The target was a JAB domain-containing protein from Archaea.

Target sequence: MRRREVVVNRSVIRSILDYAKACHPKEGILLLKGSLSKNRITVNEVEIPPLAVHGFGFSNFPLHMLPLDFSVVGTAHSHPSGVLRPSITDLNKFYGRIMIIAAYPYRSEENVAVFDREGRLIEYEVVSDV

Starting nanobody, numbered sequentially along the chain: QVQLVESGGGSVQAGGSLRLSCAASGKTSDLKAMGWFRQAPGKEREGVAALNLRTLAKYYADSVKGRFTVSLDNAKNTVYLQMNSLKPEDTALYYCAATTDAEWKLSDDGLFDYWGQGTQVTVSA

The predicted pose of the binder on its target:
């Protein structure tokens, strides 16, 4: 079965990069919001989780305590190390359908990539707005 | 130091499909993106689709969104353009292009350093 196409608004990528810069040198975490259809995952918004302001990084974030929200399609988090790949710990914390990683120096779309539950780099389309 | 070889062009009726291929060879490890540009007679060359080789982010011109798909076969250093629902307006010479510039944009063919010879696509009504 073919994997769903992933489409990400450029504004989401910019928001992830800006948030990562603001959190640096700590890891930032965001919820990815959008929609899910038969053939497509769309990401058009980010949300700061309520507990993020209390010093939780991604590895410590209590994802199991989040309210059920069907518009959440995945997570994004930042890597101050600059490594644009998920760790084993990241994959154990996989939530939703996709994981986006932003890597230091958080300069541009070059520093953002999308991964599946198995940690494989996946293709995605960048759009101006959906 | 990078050679790009296109294939897959041809003639097709409107509504049909074609798949273009671009094989990259030579010193490909420094490439940041590969993609497709096209030039119709009497028009400026325009970006069609491109793929960031590090992140696999894909970018499309508005005129082809939903109809064309760019993809990578990393094992073969080959980028494809699947063209579906072809229209007469898609008739053009299609070029494969590549760049080592990390700040590339699909909208600026001047940022692409390497070019193929082009392959003709003709879509009849």
């Amino acid at each position: 079965m073919r994997r769903r196409e992933v489409v990400v608004n450029r504004s989401v990528i910019r928001s992830i990069l800006d948030y990562a810069k603001a959190c640096h040198p700590k890891e930032g975490i965001l919820l990815l919001k959008g929609s899910l259809s038969k053939n497509r995952i769309t990401v058009n918004e980010v949300e700061i989780p309520p507990l993020a302001v209390h010093g939780f990084g991604f590895s410590n974030f209590p994802l199991h305590m989040l309210p059920l929200d069907f518009s959440v399609v995945g997570t994004a988090h930042s890597h101050p190390s600059g490594v644009l790949r998920p760790s084993i710990t990241d994959l154990n914390k996989f939530y939703g359908r996709i994981m986006i990683i932003a890597a230091y120096p958080y300069r541009s779309e070059e520093n953002v990539a999308v991964f599946d539950r198995e940690g494989r780099l996946i293709e995605y389309e960048v759009v101006s707005d959906v | 130091q990078v050679q790009l070889v296109e294939s897959g062009g041809g003639s097709v009726q409107a509504g049909g499909s074609l798949r273009l291929s671009c094989a990259a060879s030579g010193k490909t490890s420094d490439l940041k993106a590969m993609g497709w540009f096209r030039q119709a007679p009497g028009k400026e060359r325009e970006g069609v689709a491109a793929l960031n080789l590090r992140t696999l982010a894909k970018y499309y011109a508005d005129s082809v969104k939903g109809r064309f798909t760019v993809s990578l076969d990393n094992a073969k250093n080959t980028v494809y353009l699947q063209m579906n629902s072809l229209k007469p307006e898609d008739t053009a010479l299609y070029y494969c292009a590549a760049t080592t510039d990390a700040e590339w944009k699909l909208s600026d063919d001047g940022l692409f350093d390497y070019w193929g010879q082009g392959t003709q696509v003709t879509v009849s009504a």

All structures and all gains or losses in binding were predicted by computation, and none was checked by measurement.

## Candidate 1: positions 52, 55 and 59

With Asn52Arg + Thr55Ser + Tyr59Phe in the nanobody's CDR2, predicted affinity rose. Asn52 had hydrogen-bonded to target Glu110, whereas arginine formed salt bridges with both Glu109 and Glu110. Ser55 gained a hydrogen bond to the target's Glu109 backbone, and binder Arg54 traded its Glu110 salt bridge for contacts with target Gly82 and Leu84. Together these gains apparently outweighed the loss of Tyr59's hydrogen bond to Glu109. This candidate became the template for further mutations.

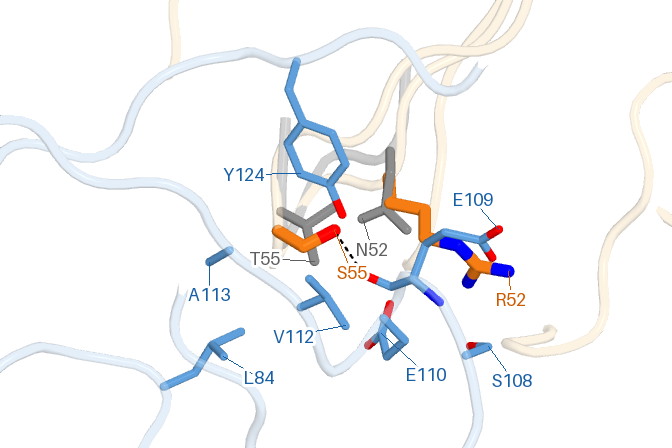
Thr55Ser and Asn52Arg near target Glu109, Glu110 and Ala113, with old side chains gray, new ones orange and target residues blue. Throughout, dashed lines are the polar contacts of just the one model drawn; the description keeps to bonds found in a majority of the models.

## Candidate 2: positions 52, 55 and 56

Arg52His + Ser55Met + Leu56His was expected to reduce affinity greatly. No reliable binding arrangement emerged, so the cause was uncertain. A mostly neutral histidine would be a poor substitute for Arg52's salt bridges, and methionine may have been too long for the space beside target Glu110 and Ala113.

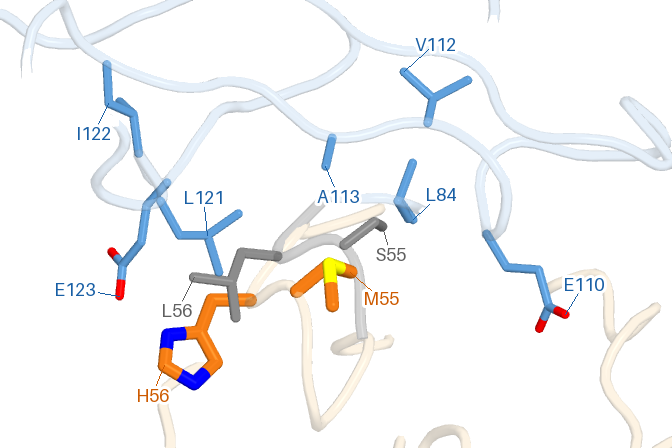
Ser55Met and Leu56His with target Glu110, Ala113, Leu121 and Glu123.

## Candidate 3: positions 55, 57 and 59

Ser55Leu + Ala57Gly + Phe59Leu sent predicted affinity sharply down, and the complex could not be modelled with confidence. In the template, all three positions touched target Glu109. Added bulk at 55, a more flexible backbone at 57 and the missing ring at 59 could each have contributed.

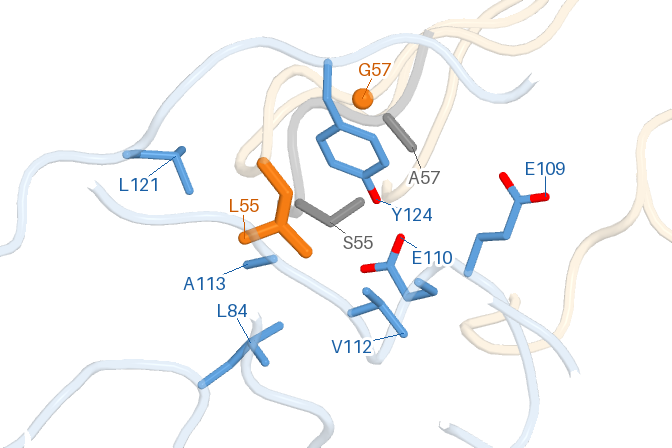
Ser55Leu and Ala57Gly beside target Glu109, Glu110, Ala113 and Tyr124.

## Candidate 4: positions 51, 56 and 59

After Leu51Val + Leu56Val + Phe59Leu, the modelled interface deteriorated badly. Phe59 had rested against target Glu109 and Val126, but leucine only grazed target Arg10. Val56 kept the backbone hydrogen bond to target Tyr124 while losing Ile122, and position 51 had little contact to lose. The lost ring packing was a plausible cause, although no mutation was tested alone.

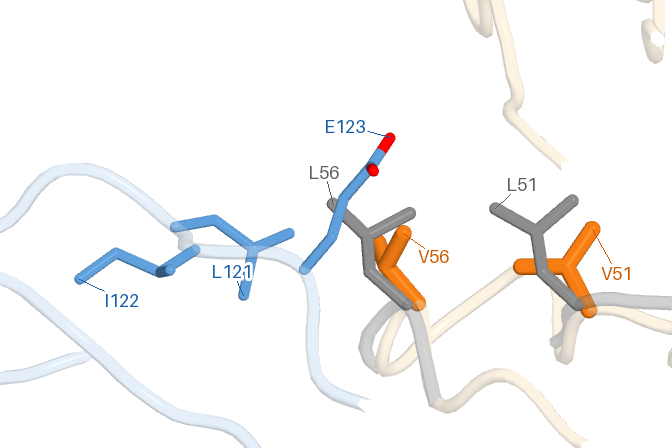
Leu56Val and Leu51Val near target Leu121, Ile122 and Glu123.

## Candidate 5: positions 51, 56 and 59

Leu51Ile + Leu56Tyr + Phe59Tyr was expected to enhance affinity, and all three mutations were carried forward. Tyr59 kept the ring's packing and restored the hydrogen bond to target Glu109, whose carboxylate suits a hydroxyl donor. Tyr56 lay against target Leu121 and Glu123, while Ile51 had no steady contact. Binder Ala102 gained packing with target Glu110, but binder Ser55 and Leu72 each lost a hydrogen bond, so the contacts explained the gain only partly.

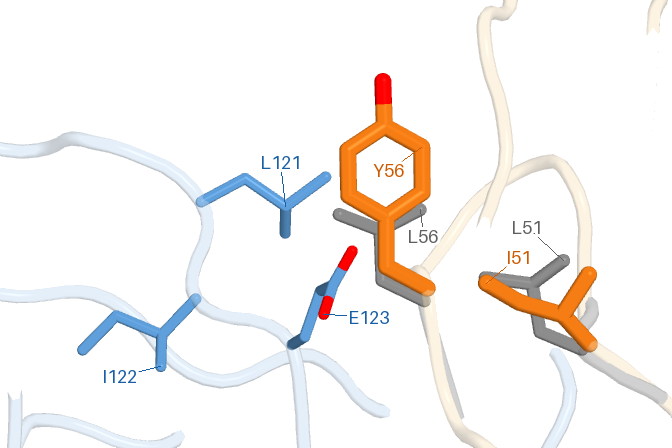
Leu56Tyr and Leu51Ile alongside target Leu121, Ile122 and Glu123.

## Candidate 6: positions 32, 56 and 103

With Lys32Glu + Tyr56Gly + Glu103Asp, predicted affinity fell steeply. Gly56 preserved the backbone bond to target Tyr124 but had no side chain to cover Leu121 and Glu123. In CDR1, Glu32 put a negative charge near target Glu110, and in CDR3, Asp103 lost a faint contact with target Arg107 and Ser108. Lost packing and repulsion probably both mattered.

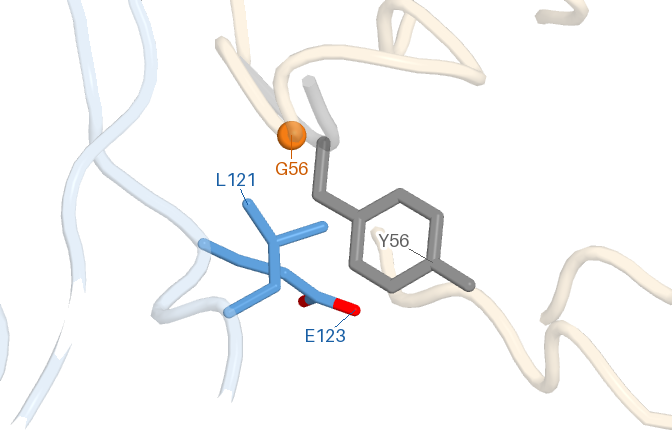
Tyr56Gly opposite target Leu121 and Glu123.

## Candidate 7: positions 54, 56 and 59

Arg54Asn + Tyr56Phe + Tyr59Leu was expected to hurt considerably. The long Arg54 had hydrogen-bonded to the target's Gly82 backbone and leaned on Leu84; asparagine bonded to target Glu110 instead. Leu59 retained target Val126 but lost Glu109. Because Phe56 reproduced tyrosine's contacts, the other two mutations were likelier causes.

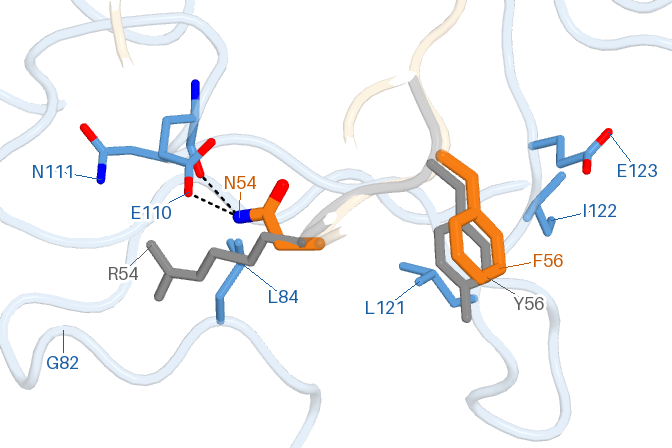
Tyr56Phe and Arg54Asn among target Gly82, Leu84, Glu110, Leu121 and Glu123.

## Candidate 8: positions 52, 56 and 59

Arg52Asn + Tyr56Arg + Tyr59Leu lowered predicted affinity. Asn52 gave up the salt bridges to target Glu109 and Glu110, and Leu59 again lost Glu109, while Arg56 kept the contacts tyrosine had made. The drop was smaller than in candidate 7, which shared Tyr59Leu, possibly because binder Arg54 remained.

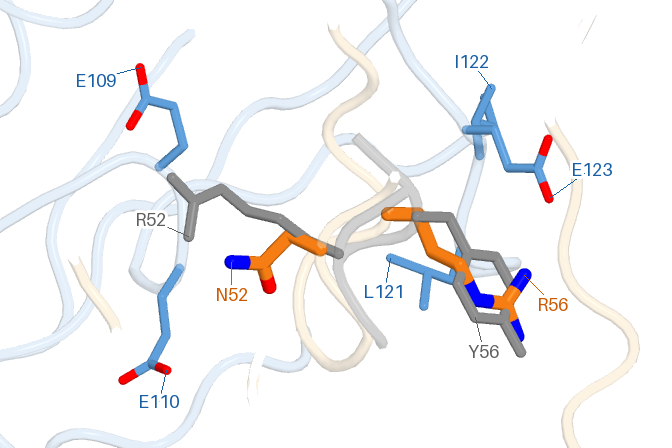
Tyr56Arg and Arg52Asn with target Glu109, Glu110, Leu121 and Glu123.

## Candidate 9: positions 32, 58 and 59

Lys32Thr + Lys58Pro + Tyr59Leu was expected to reduce affinity severely, and it gave no dependable model of the complex. Lys58 had formed a salt bridge with target Glu123 and backbone hydrogen bonds with Tyr124 and Val126. Proline lacks an amide hydrogen and fits strands poorly, so it may have broken this pairing, compounding any cost of the other mutations.

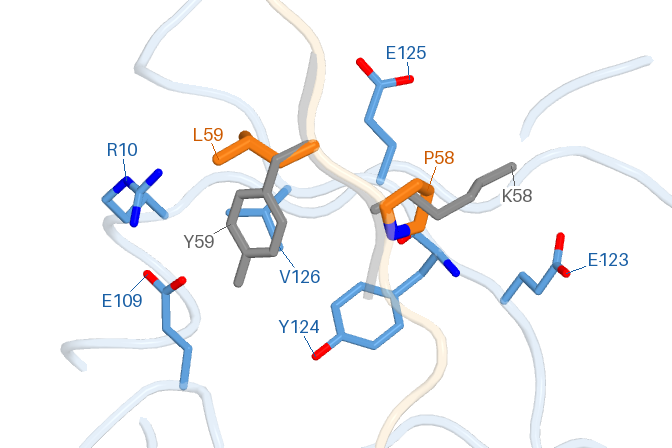
Lys58Pro and Tyr59Leu laid onto the template's pose, near target Glu109, Glu123, Tyr124 and Val126.

## Candidate 10: positions 52, 56 and 102

With Arg52Tyr + Tyr56Leu + Ala102Gly, the modelled interface improved, making this the new template. Tyr52 lay against target Glu109 and Glu110 without arginine's salt bridges, while binder Lys32 formed one with Glu110 and binder Ser55 regained its bond to the Glu109 backbone. Leu56 matched tyrosine's contacts. Gly102 exchanged packing against target Glu110 for a backbone hydrogen bond to target Ser108. A charge at 52 thus appeared dispensable in this setting.

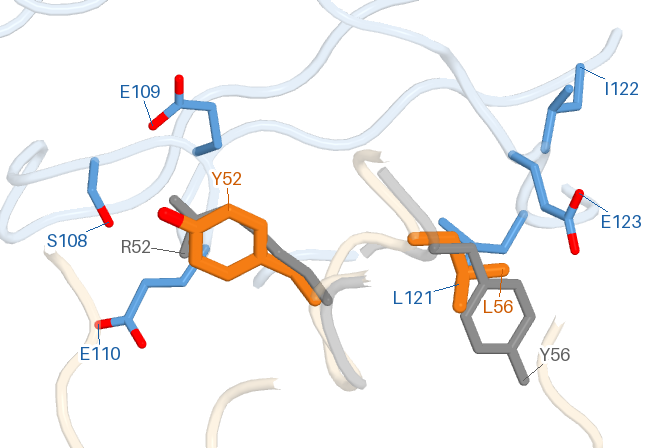
Tyr56Leu and Arg52Tyr near target Glu109, Glu110, Leu121 and Glu123.

## Candidate 11: positions 32, 54 and 56

Lys32Glu + Arg54Phe + Leu56Gly brought a large fall in predicted affinity. Glu32 replaced the salt bridge to target Glu110 with a like-charge pairing. Phe54 lost the hydrogen bond to target Gly82 and only brushed Leu84, and Gly56 again shed the packing against target Leu121 and Glu123. Any of these losses could have mattered.

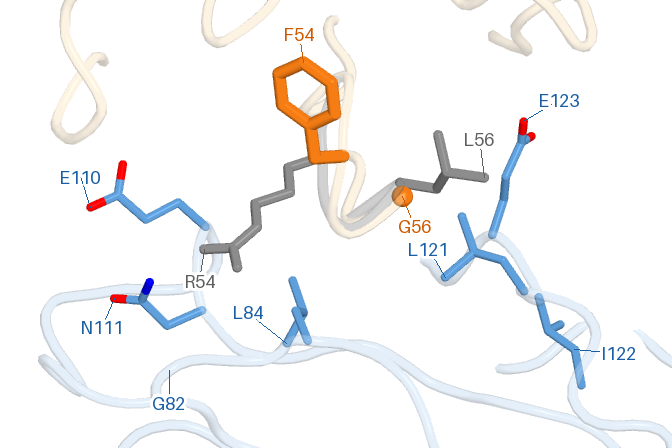
Leu56Gly and Arg54Phe beside target Gly82, Leu84, Leu121 and Glu123.

## Candidate 12: positions 51, 59 and 102

Ile51Met + Tyr59Asp + Gly102Arg was expected to hurt greatly. Asp59 formed a salt bridge with target Arg10 but abandoned Glu109 and Val126. Arg102 paired with target Glu110 while approaching the target's positive Arg107, and Met51 settled against target Glu123. The new contacts apparently could not offset the missing ring and possible repulsion.

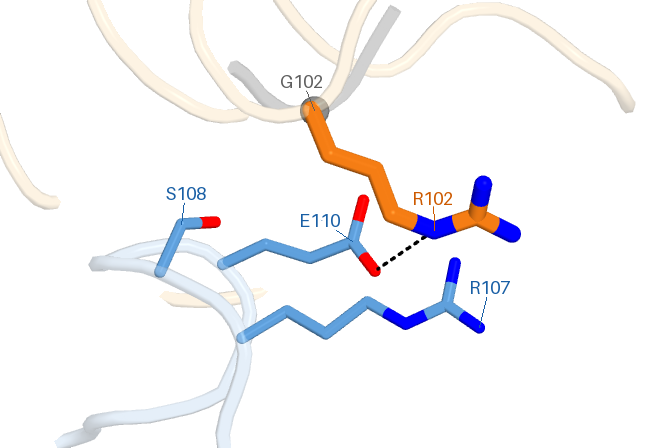
Gly102Arg with target Arg107, Ser108 and Glu110.

## Candidate 13: positions 54, 59 and 102

After Arg54Pro + Tyr59Phe + Gly102Gln, predicted affinity fell far below the template's. The nanobody could not be placed confidently, leaving its new contacts unknown. Phe59 had been tolerated earlier, so suspicion fell more on Gln102 or on Pro54, which could not donate arginine's hydrogen bond to target Gly82 and may have distorted CDR2.

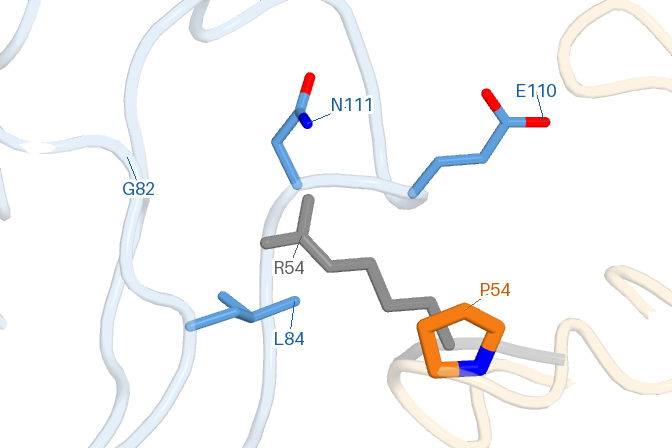
Arg54Pro near target Gly82, Leu84, Glu110 and Asn111.

## Candidate 14: positions 52, 54 and 59

With Tyr52Leu + Arg54Ala + Tyr59Thr, the modelled interface deteriorated markedly. Leu52 still covered target Glu109 and Glu110, but Ala54 and Thr59 made only glancing contacts, losing the hydrogen bonds to target Gly82 and Glu109. Both were probably too short to replace the originals. Binder Gly102 also lost its bond to target Ser108.

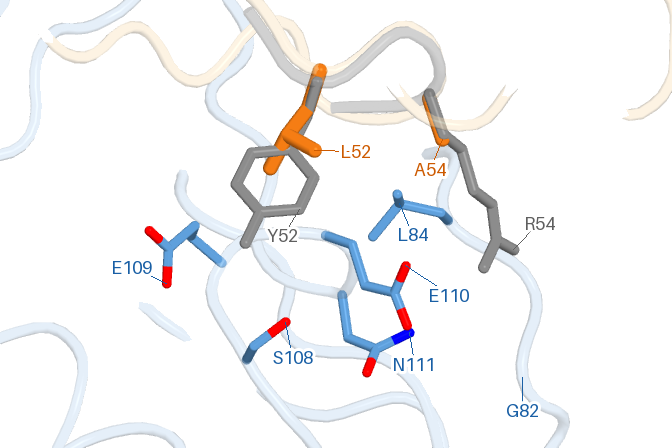
Arg54Ala and Tyr52Leu among target Gly82, Leu84, Glu109 and Glu110.

## Candidate 15: positions 59, 102 and 103

Tyr59Glu + Gly102Ser + Glu103Gln was expected to reduce affinity. Glu59 gained a salt bridge to target Arg10, but lost the ring's packing and sat near the like charge of target Glu109. Gln103 gave up the template's salt bridge to target Arg107. Ser102 kept the bond to target Ser108 and added contact with Glu110, making it the least likely cause.

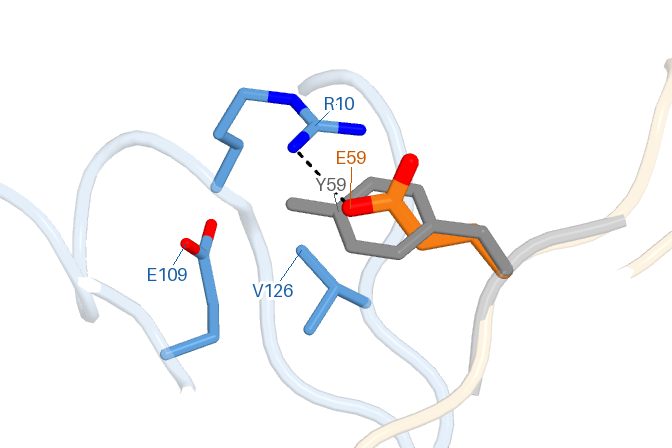
Tyr59Glu with target Arg10, Glu109 and Val126.

## Candidate 16: positions 54, 56 and 59

Arg54Asn + Leu56Phe + Tyr59Gln caused predicted affinity to fall sharply. Asn54 left target Gly82 and Leu84 for the Glu110 backbone. Gln59 still hydrogen-bonded to target Glu109 but no longer packed against it or Val126, suggesting that the bond alone did not replace tyrosine. Phe56's added contact with target Ile122 did not compensate.

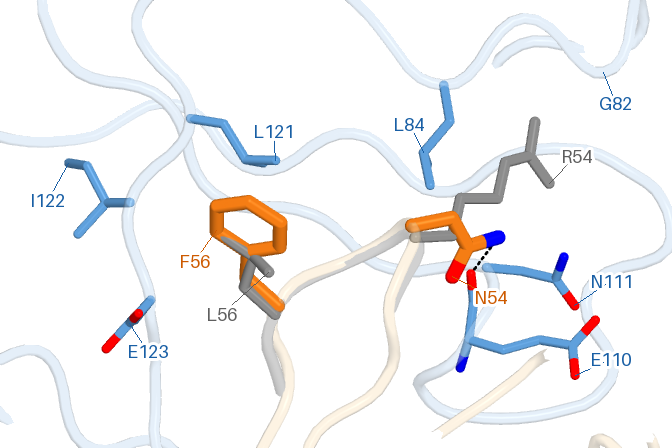
Leu56Phe and Arg54Asn near target Gly82, Leu84, Glu110 and Ile122.

## Candidate 17: positions 54, 59 and 103

Arg54Val + Tyr59Asn + Glu103Tyr was expected to hurt substantially. Val54 lost the bond to target Gly82 and scarcely reached Leu84. Asn59 hydrogen-bonded to target Arg10 instead of engaging Glu109 and Val126, and Tyr103 touched target Arg107 without the salt bridge. The cost was probably shared.

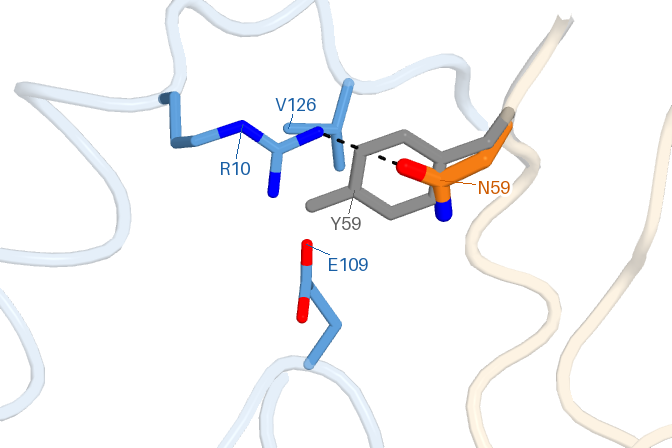
Tyr59Asn beside target Arg10, Glu109 and Val126.

## Candidate 18: positions 32, 52 and 59

Following Lys32Ser + Tyr52Asn + Tyr59Asn, the modelled interface deteriorated severely. Ser32 offered target Glu110 a hydrogen bond in place of a salt bridge, and Asn52 lost contact with target Glu109. Asn59 bonded to target Arg10 and Glu109 without tyrosine's packing. These small polar residues found partners but probably buried too little surface.

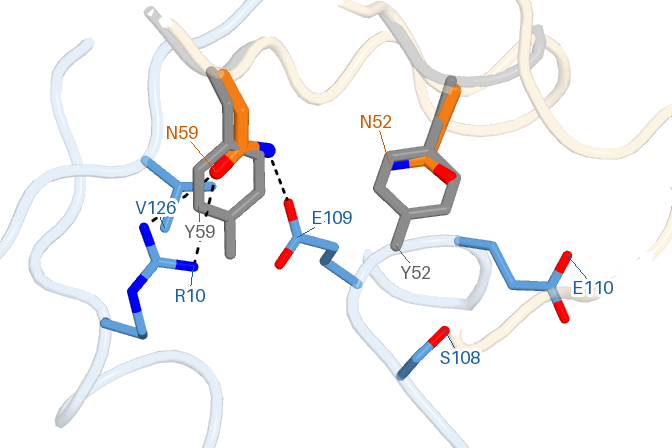
Tyr59Asn and Tyr52Asn with target Arg10, Glu109, Glu110 and Val126.

## The resulting design

Candidate 10 was the best overall, with a confidently modelled interface and predicted affinity far above that of the starting nanobody. Its net mutations were Leu51Ile + Asn52Tyr + Thr55Ser + Ala102Gly.

Final sequence: QVQLVESGGGSVQAGGSLRLSCAASGKTSDLKAMGWFRQAPGKEREGVAAIYLRSLAKYYADSVKGRFTVSLDNAKNTVYLQMNSLKPEDTALYYCAATTDGEWKLSDDGLFDYWGQGTQVTVSA

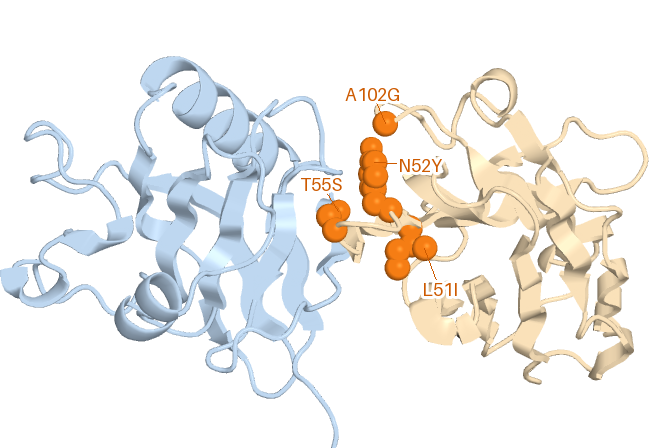
The whole final complex, with the target pale blue, the binder pale orange and side chains that differ from the start as orange spheres.

## What the predictions favored

Mutations always came in threes, so preferences at single positions remained inferences. CDR2 carried the interface, pairing the backbone of binder residues 56 and 58 with the target strand at Tyr124 and Val126. Along that strand, the predictions favored leucine or tyrosine at 56 to cover target Leu121 and Glu123, and Lys58 opposite Glu123. They also favored an aromatic ring at 59 against target Glu109 and Val126, with tyrosine adding a hydrogen bond, and Arg54 reaching target Gly82 and Leu84. Every candidate lacking that ring or that arginine had lower predicted affinity than its template.

Around the target's acidic Glu109 and Glu110, the favored binders had a large tyrosine or arginine at 52, a small serine at 55 and a positive Lys32. In the final CDR3, Gly102 bonded to target Ser108 and Glu103 paired with target Arg107.

The predictions argued against proline at binder positions 54 or 58, bulk at 55, glycine at 56 and an acid at 32. They also discouraged trading the ring at 59 for a salt bridge or hydrogen bond to target Arg10.